# Nanobody design against a Tsukamurella DUF222 domain-containing protein

The target was a DUF222 domain-containing protein from Tsukamurella, possibly a single domain of it.

Target sequence: MEEDGGVGEDRPPDGGVVDLLCSMERQRCRTVFEQYRLAVELLRQRVCERVAAGLPQERWQQGVAAEVGLALRMSQHAAARLLARGVELEKNLPHTRTRLREGDLSPEAIPVIVGGLAHL

Starting nanobody, numbered sequentially along the chain: EVQLVESGGGLVQTGGSLRLSCTASGSILLIFRIGWYRQVPGTQYELVAGINVFGGTDYEDSVKGRFTISRDNAKNTLYLQMNSLKPEDTGMYYCAGQGFSEDDNSWGQGTQVTVSS

Predicted starting complex, target first:
């Protein structure tokens, strides 16, 4: 009686905590993707505004790294790297960008992939 | 850090042509815009031409139609093709990079262009 279904019926559901971990990591990937996308969008927006205002091109990117840094609570140095990676993802790495958005690629891989290209 | 090295300067007669090169090395992805600047004796530096990461170009009015900026992605090299040169184009030409942050700005050492009449 006690042996009739114990193994099959006692099995815990697959992937309860693991499924939550996967879900949280996918959310983190999507958030990092959105940070890259929005940082580049802010850059484009400031560039468009400065073009319309007739400013010389030397001024088009000024202060954008500082704005991103304040918004994301990071240094201007780190924000500049985030912007640079965002532009590179958009221009030259569209498949990598899509994999990040879908949660198929760790956010920590992005600096490595982009940095590897910079060493060519 | 980004290093920029110019080449291609020299002596040319009025109406002639030169092509300047700017080869970038190091952390080149940190550069939002690369431009050519020149210093004509007795004047401040002036923009000649520039190009940014989105492909937008700019030119000083006196060189429009005569100078063309372009790049070779495979060589990390920026070119300035200078045609119909005039004596007033004489000067030291510098390649300069403007980073996404000012901390990443860089200048080359310059290359002399002399246009004789």
């Amino acid at each position: 009686m006690e042996e009739d279904g114990g193994v099959g019926e006692d099995r815990p559901p697959d992937g309860g905590v693991v499924d939550l971990l996967c879900s949280m990591e996918r959310q983190r990937c999507r958030t990092v993707f959105e940070q890259y996308r929005l940082a580049v969008e802010l850059l484009r927006q400031r560039v468009c505004e400065r073009v319309a205002a007739g400013l010389p091109q030397e001024r088009w990117q000024q202060g954008v790294a500082a704005e991103v840094g304040l918004a994301l609570r990071m240094s201007q140095h780190a924000a500049a790297r985030l912007l640079a990676r965002g532009v590179e993802l958009e221009k030259n790495l569209p498949h990598t960008r899509t994999r990040l958005r879908e949660g198929d690629l760790s956010p920590e891989a992005i600096p490595v992939i982009v940095g590897g290209l910079a060493h060519l | 850090e980004v290093q920029l090295v110019e080449s291609g300067g020299g002596l040319v007669q009025t109406g002639g042509s030169l092509r300047l090169s700017c080869t970038a090395s190091g952390s080149i992805l940190l550069i939002f815009r690369i431009g050519w600047y020149r210093q004509v004796p007795g004047t401040q530096y002036e923009l000649v031409a520039g190009i940014n990461v989105f492909g937008g170009t700019d030119y000083e009015d006196s060189v429009k139609g005569r100078f063309t900026i372009s790049r070779d992605n495979a060589k990390n090299t920026l070119y300035l093709q200078m045609n119909s040169l005039k004596p007033e184009d004489t000067g030291m030409y510098y390649c300069a990079g403007q980073g996404f942050s000012e901390d990443d700005n860089s200048w080359g050492q310059g290359t002399q262009v002399t246009v004789s009449s």

All structures and outcomes here were computed, and none was confirmed by experiment.

## Hydrophobic contacts of the binder loops

The first trial was F100V in CDR3, where the binder's phenylalanine lay against target L43, A80, L83, A84 and V87. The mutant was predicted to bind far less avidly than the starting design, which remained the current lead. It had no reliable pose, probably because valine was too small to span this hydrophobic patch.

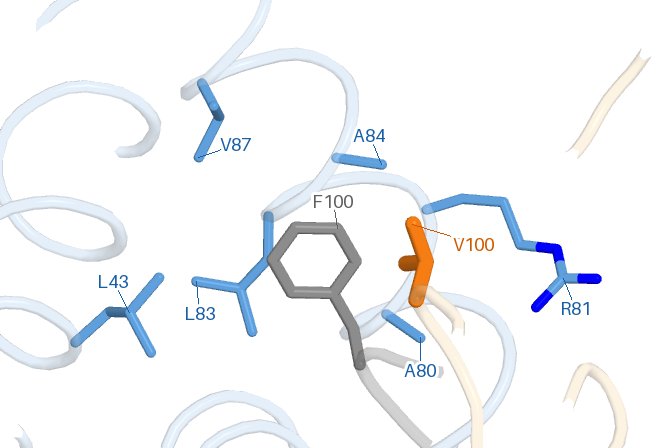
F100V laid onto the earlier pose near target L43, A80, L83, A84 and V87, with the old side chain gray, the new one orange and target residues blue. Here and below, any dashes link polar atoms that lie close in one sampled model; the discussion ignores those that don't recur across predictions.

F32L replaced a CDR1 ring that rested on target L43 and Q61. With F32L, the predicted hold on the target loosened sharply, and the replacement was dropped. The binder could not be placed with confidence. Leucine kept the hydrophobic character, so the ring's breadth and flatness probably mattered.

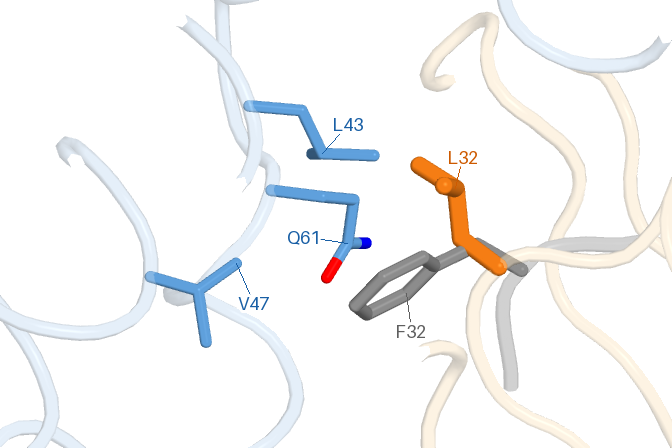
F32L beside target L43, V47 and Q61.

V53A shortened a CDR2 residue that touched target V87 and hydrogen-bonded through its backbone to target K91. It left the complex's computed stability about unchanged and was not kept. A53 only grazed both residues, while binder N73 gained a hydrogen bond to target E88. The valine's contacts seemed dispensable or easily offset.

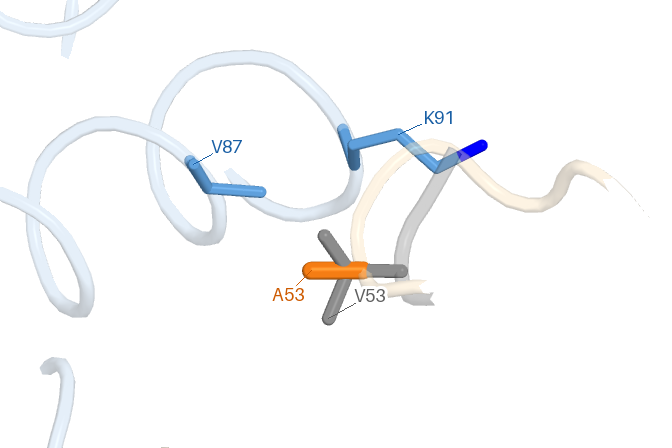
V53A beside target V87 and K91.

F100R+S101T changed the ring on the hydrophobic patch and the adjacent serine, which brushed target Q76 and A80. The mutant was expected to bind much less avidly than the current lead and was discarded. No dependable pose emerged. Burying arginine's charge among nonpolar side chains was a plausible cause, though the threonine was not tested separately.

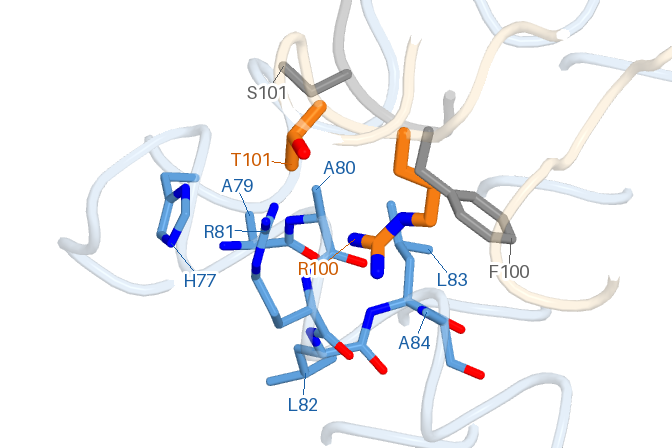
F100R+S101T laid onto the earlier pose near target A80, R81, L83 and A84.

F100I put a branched aliphatic side chain in place of the ring spanning target L43 to V87. The modelled hold loosened, and the current lead stayed. I100 still met target A80, L83 and A84 but missed L43 and V87. Isoleucine fared less poorly than valine, suggesting that fuller coverage of the patch helped.

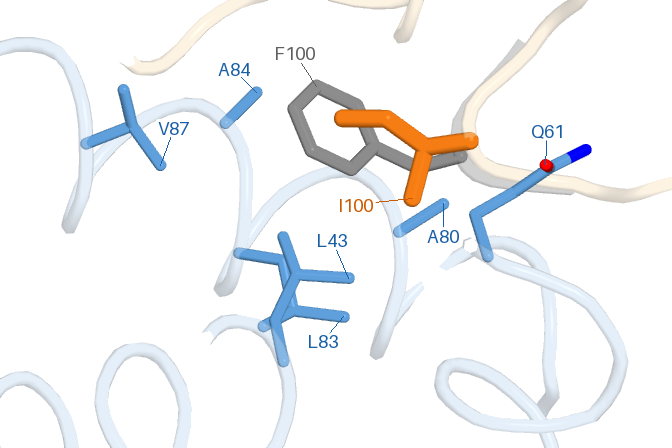
F100I among target L43, A80, L83, A84 and V87.

## Around target Q57, Q61 and A80

R33W replaced a CDR1 arginine that lay along target Q57 and E58 and hydrogen-bonded to Q57. It stabilized the predicted complex and entered the current lead. W33 kept contact with both residues without the hydrogen bond, and binder F32 now also reached target V47 and W60. The rigid indole may have helped seat its aromatic neighbor.

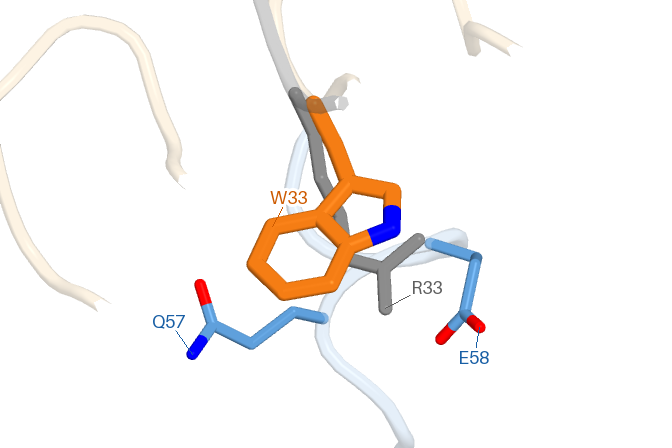
R33W beside target Q57 and E58.

S101G+E102S altered two CDR3 residues: the serine skimmed target Q76 and A80, and the glutamate had no lasting contact. The mutant was predicted to bind far less avidly than the current lead and was set aside. Its pose was uncertain. Such sparse contacts did not explain the loss, although glycine may have made the loop too flexible.

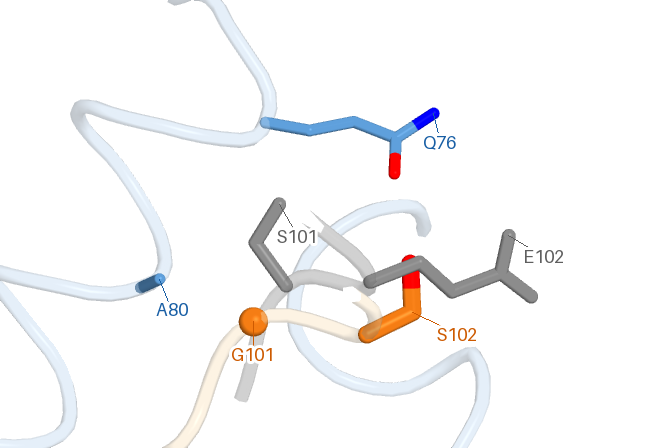
S101G+E102S near target Q76 and A80.

F32V+D58T replaced the ring lying on target L43, V47, W60 and Q61, along with a CDR2 aspartate that grazed target Q57. The computed hold loosened greatly, and neither replacement was kept. No trustworthy pose was found. Losing the ring was a likely cause, given F32L, but D58T could have contributed.

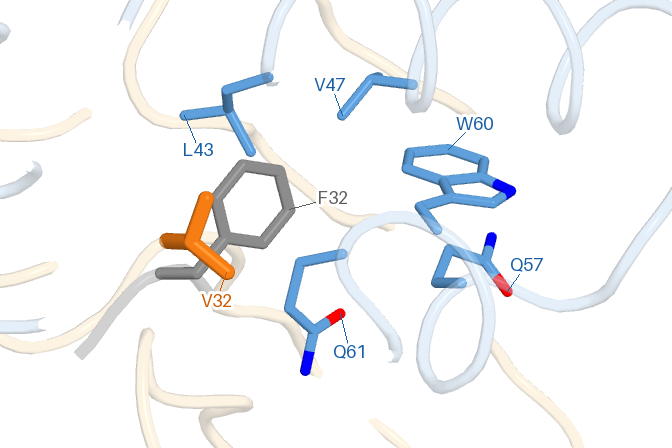
F32V among target L43, V47, W60 and Q61.

S101G was then tried alone, removing the side chain that brushed target Q76 and A80. It strongly destabilized the modelled complex and was not adopted. G101 made only faint contact with target Q61 and A80. Binder L30 left target R81, and binder V53 lost its backbone bond to target K91. In this setting, added loop freedom may have disturbed the wider fit.

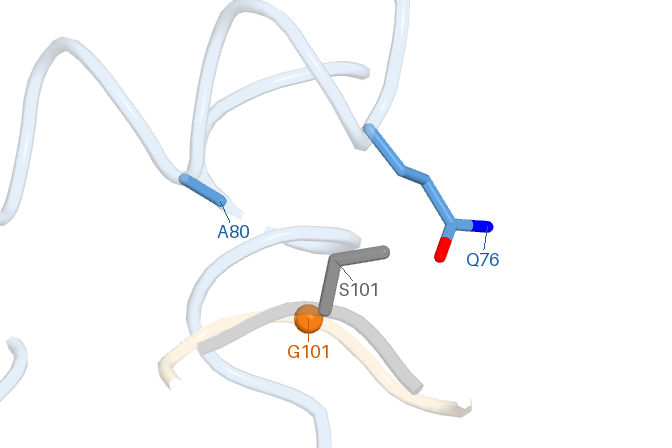
S101G near target Q76 and A80.

## CDR2 and CDR3 beside target W60 and Q61

G56I+G99E added side chains to two binder glycines. G56 scarcely reached target Q57, while G99 hydrogen-bonded through its backbone to target Q61. The mutant was predicted to bind far more avidly and became the current lead, retaining R33W. I56 settled against target V51 and W60, and E99 preserved the backbone bond. The pose shifted, letting binder S27 hydrogen-bond to target E88, N92 and the L117 backbone. New hydrophobic burial at I56 was a plausible benefit, but the replacements were never separated.

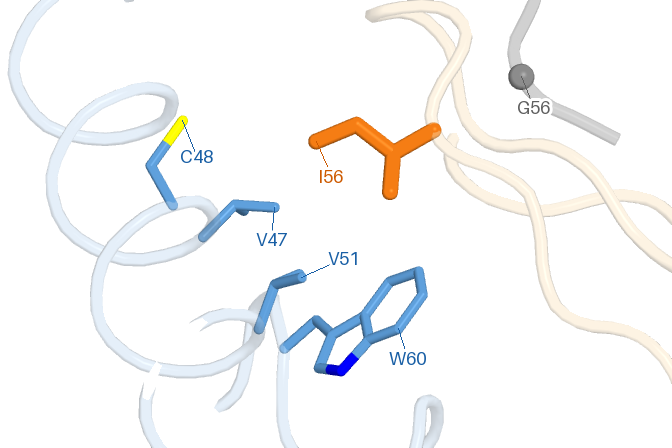
G56I beside target V47, V51 and W60.

D58N removed the charge from a binder residue in marginal contact with target Q57 and W60. The predicted hold loosened markedly, so the current lead stood. N58 gained a hydrogen bond to target Q57, but the pose moved and binder S27 exchanged its bonds to target E88, N92 and L117 for one to the A118 backbone. The local gain apparently did not offset the rearrangement.

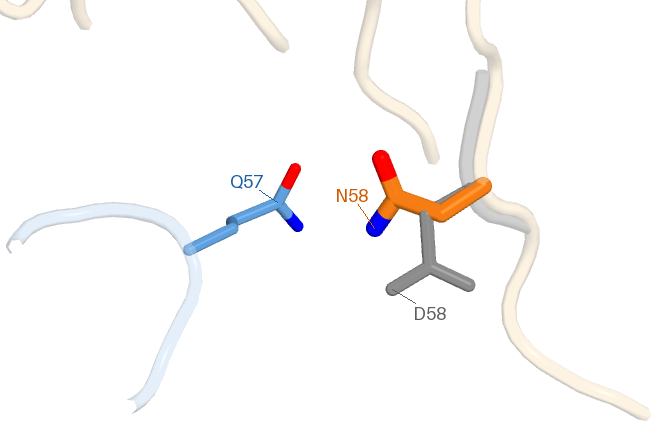
D58N beside target Q57, with the old binder laid onto the new pose.

D58N+S101G combined that replacement with removal of the serine side chain, now lightly touching target H77 and A80. The pair left the complex's computed stability essentially unchanged and was not carried forward. N58 bonded to target Q57 and leaned on W60, while the G101 backbone bonded to target Q61 and Q76. Binder S27 again lost its bonds to E88, N92 and L117. Since D58N alone had fared much worse, glycine appeared to compensate here, perhaps by letting CDR3 approach the target more closely.

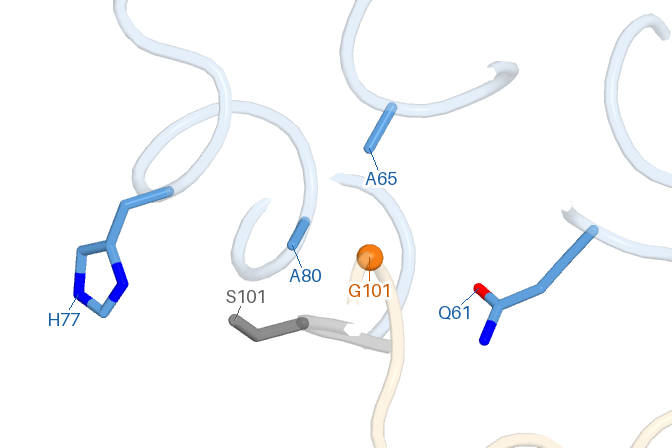
S101G near target Q61, A65, H77 and A80.

S101G+D104S changed the same serine beside target H77 and A80, plus a CDR3 aspartate that by now had no stable contact. The mutant was expected to bind more avidly and became the current lead, keeping the earlier gains. The backbones of binder G101 and E102 both hydrogen-bonded to target Q61, and binder Y37 bonded to target Q57. S104 made no steady contact. Glycine's flexibility may have suited the shifted pose, unlike the earlier one, although the share due to D104S was unresolved.

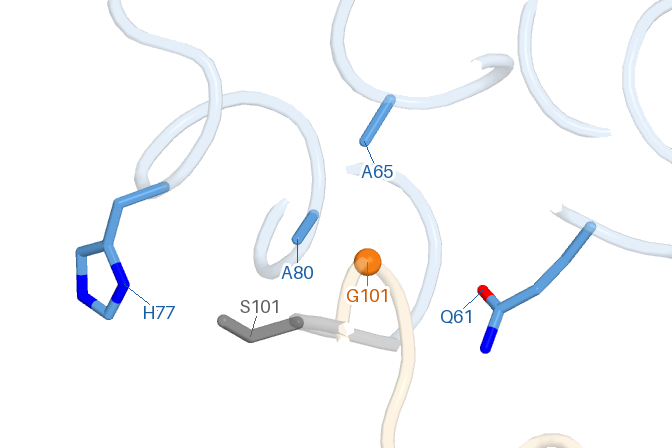
S101G beside target Q61, A65, H77 and A80.

## The helices carrying target L43 and V87

L29V+F54R replaced a CDR1 leucine resting on target K91 and a CDR2 ring covering target V40, L43 and R44. The modelled hold loosened severely, and the pair was dropped. The binder had no convincing placement. Arginine would have brought positive charge beside target R44 and onto a nonpolar surface, though the shorter V29 may also have played a part.

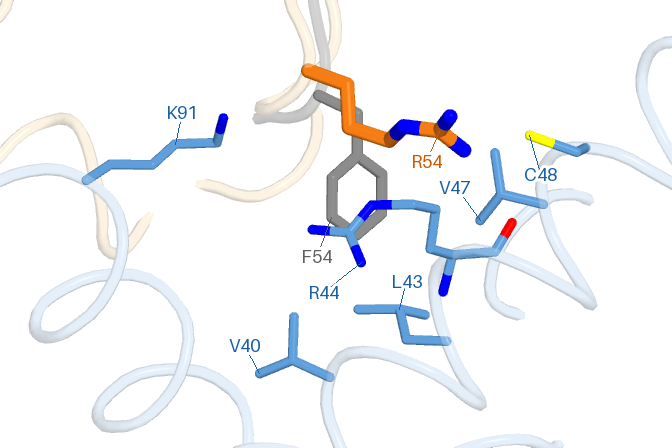
F54R laid onto the earlier pose near target V40, L43, R44 and K91.

V53Y+D58T enlarged the binder residue touching target V87 and replaced the aspartate skirting target Q57 and W60. The pair greatly destabilized the predicted complex and was not retained. Y53 kept the V87 contact and hydrogen-bonded to target E88 and, through its backbone, K91. T58 bonded to target Q57. Meanwhile, binder S27 lost target E88 and L117, and binder L29 left K91. Tyrosine may have displaced CDR1, but neither replacement was isolated.

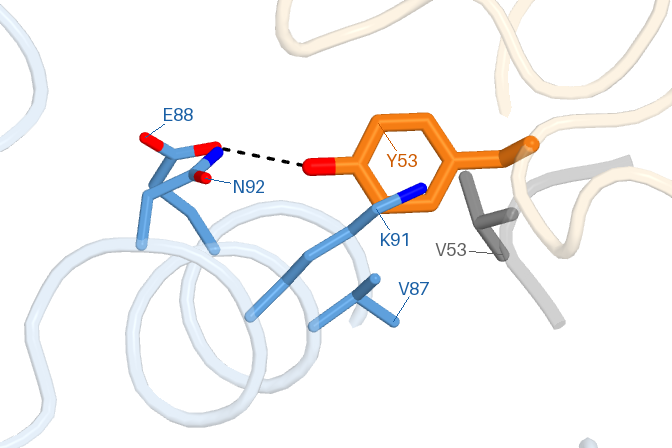
V53Y among target V87, E88, K91 and N92.

F100W enlarged the ring seated on target L43, A80, L83, A84 and V87. The mutant was predicted to bind much less avidly, leaving the current lead in place. W100 covered the patch except for A80, but hydrogen bonds from binder S27, Y37 and E102 to target L117, Q57 and Q61, respectively, disappeared. Together with the smaller replacements, this suggested a site closely matched to phenylalanine's size and shape.

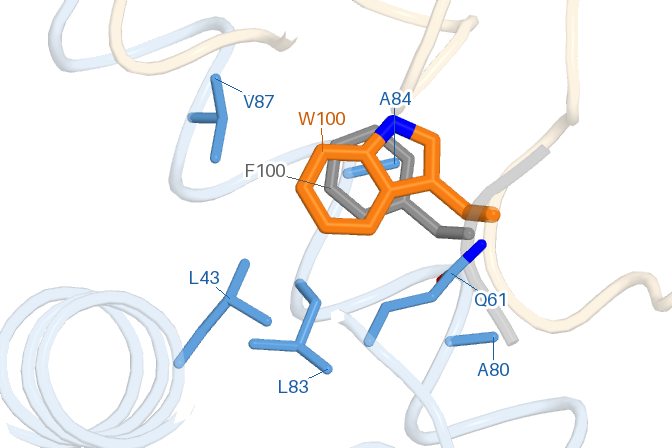
F100W among target L43, Q61, A80, L83, A84 and V87.

F54D put a carboxylate where the ring covered target V40, L43 and R44. The computed hold loosened drastically, and the replacement was discarded. No reliable pose remained. Although aspartate could in principle pair with R44, both charges tried here fared poorly, suggesting that the site needed nonpolar bulk.

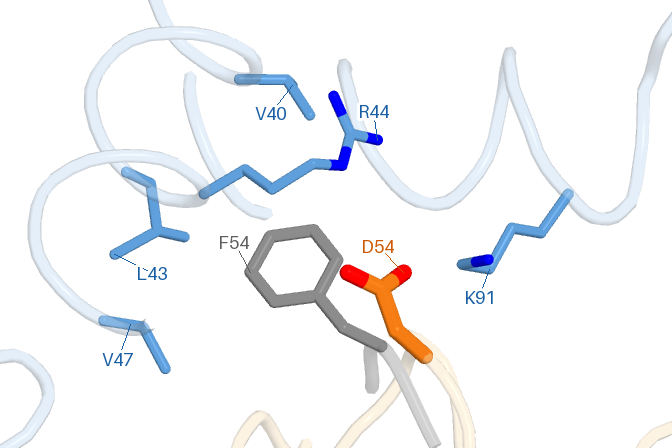
F54D laid onto the earlier pose near target V40, L43 and R44.

## What the predictions favored

The best design carried R33W+G56I+G99E+S101G+D104S. It had a confidently modelled interface and was predicted to bind far better than the start.

Final nanobody: EVQLVESGGGLVQTGGSLRLSCTASGSILLIFWIGWYRQVPGTQYELVAGINVFGITDYEDSVKGRFTISRDNAKNTLYLQMNSLKPEDTGMYYCAGQEFGEDSNSWGQGTQVTVSS

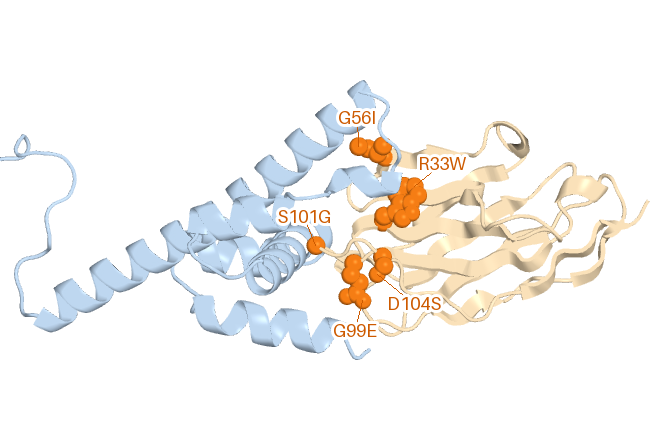
The final complex, with the target pale blue, the binder pale orange and side chains that differ from the start as orange spheres.

The predictions favored three binder phenylalanines around target L43. F32 also reached target V47, W60 and Q61, F54 covered V40 and R44, and F100 spanned A80, L83, A84 and V87. Beside this core, they favored tryptophan at binder position 33, against target Q57 and W60, and isoleucine at 56, against V51 and W60, the latter tested only with E99.

Polar contacts surrounded the core. The CDR3 backbone at positions 99, 101 and 102 bonded to target Q61, while binder S27 held target E88 and the L117 backbone. Glycine at 101 was favored only in the shifted pose and alongside another replacement. Position 53 accepted valine or alanine, and aspartate remained the safest choice at 58.

The predictions argued against shrinking F32, placing a charge at 54, or making residue 100 smaller, larger or charged. They also disfavored gaining a local hydrogen bond at the expense of the surrounding fit.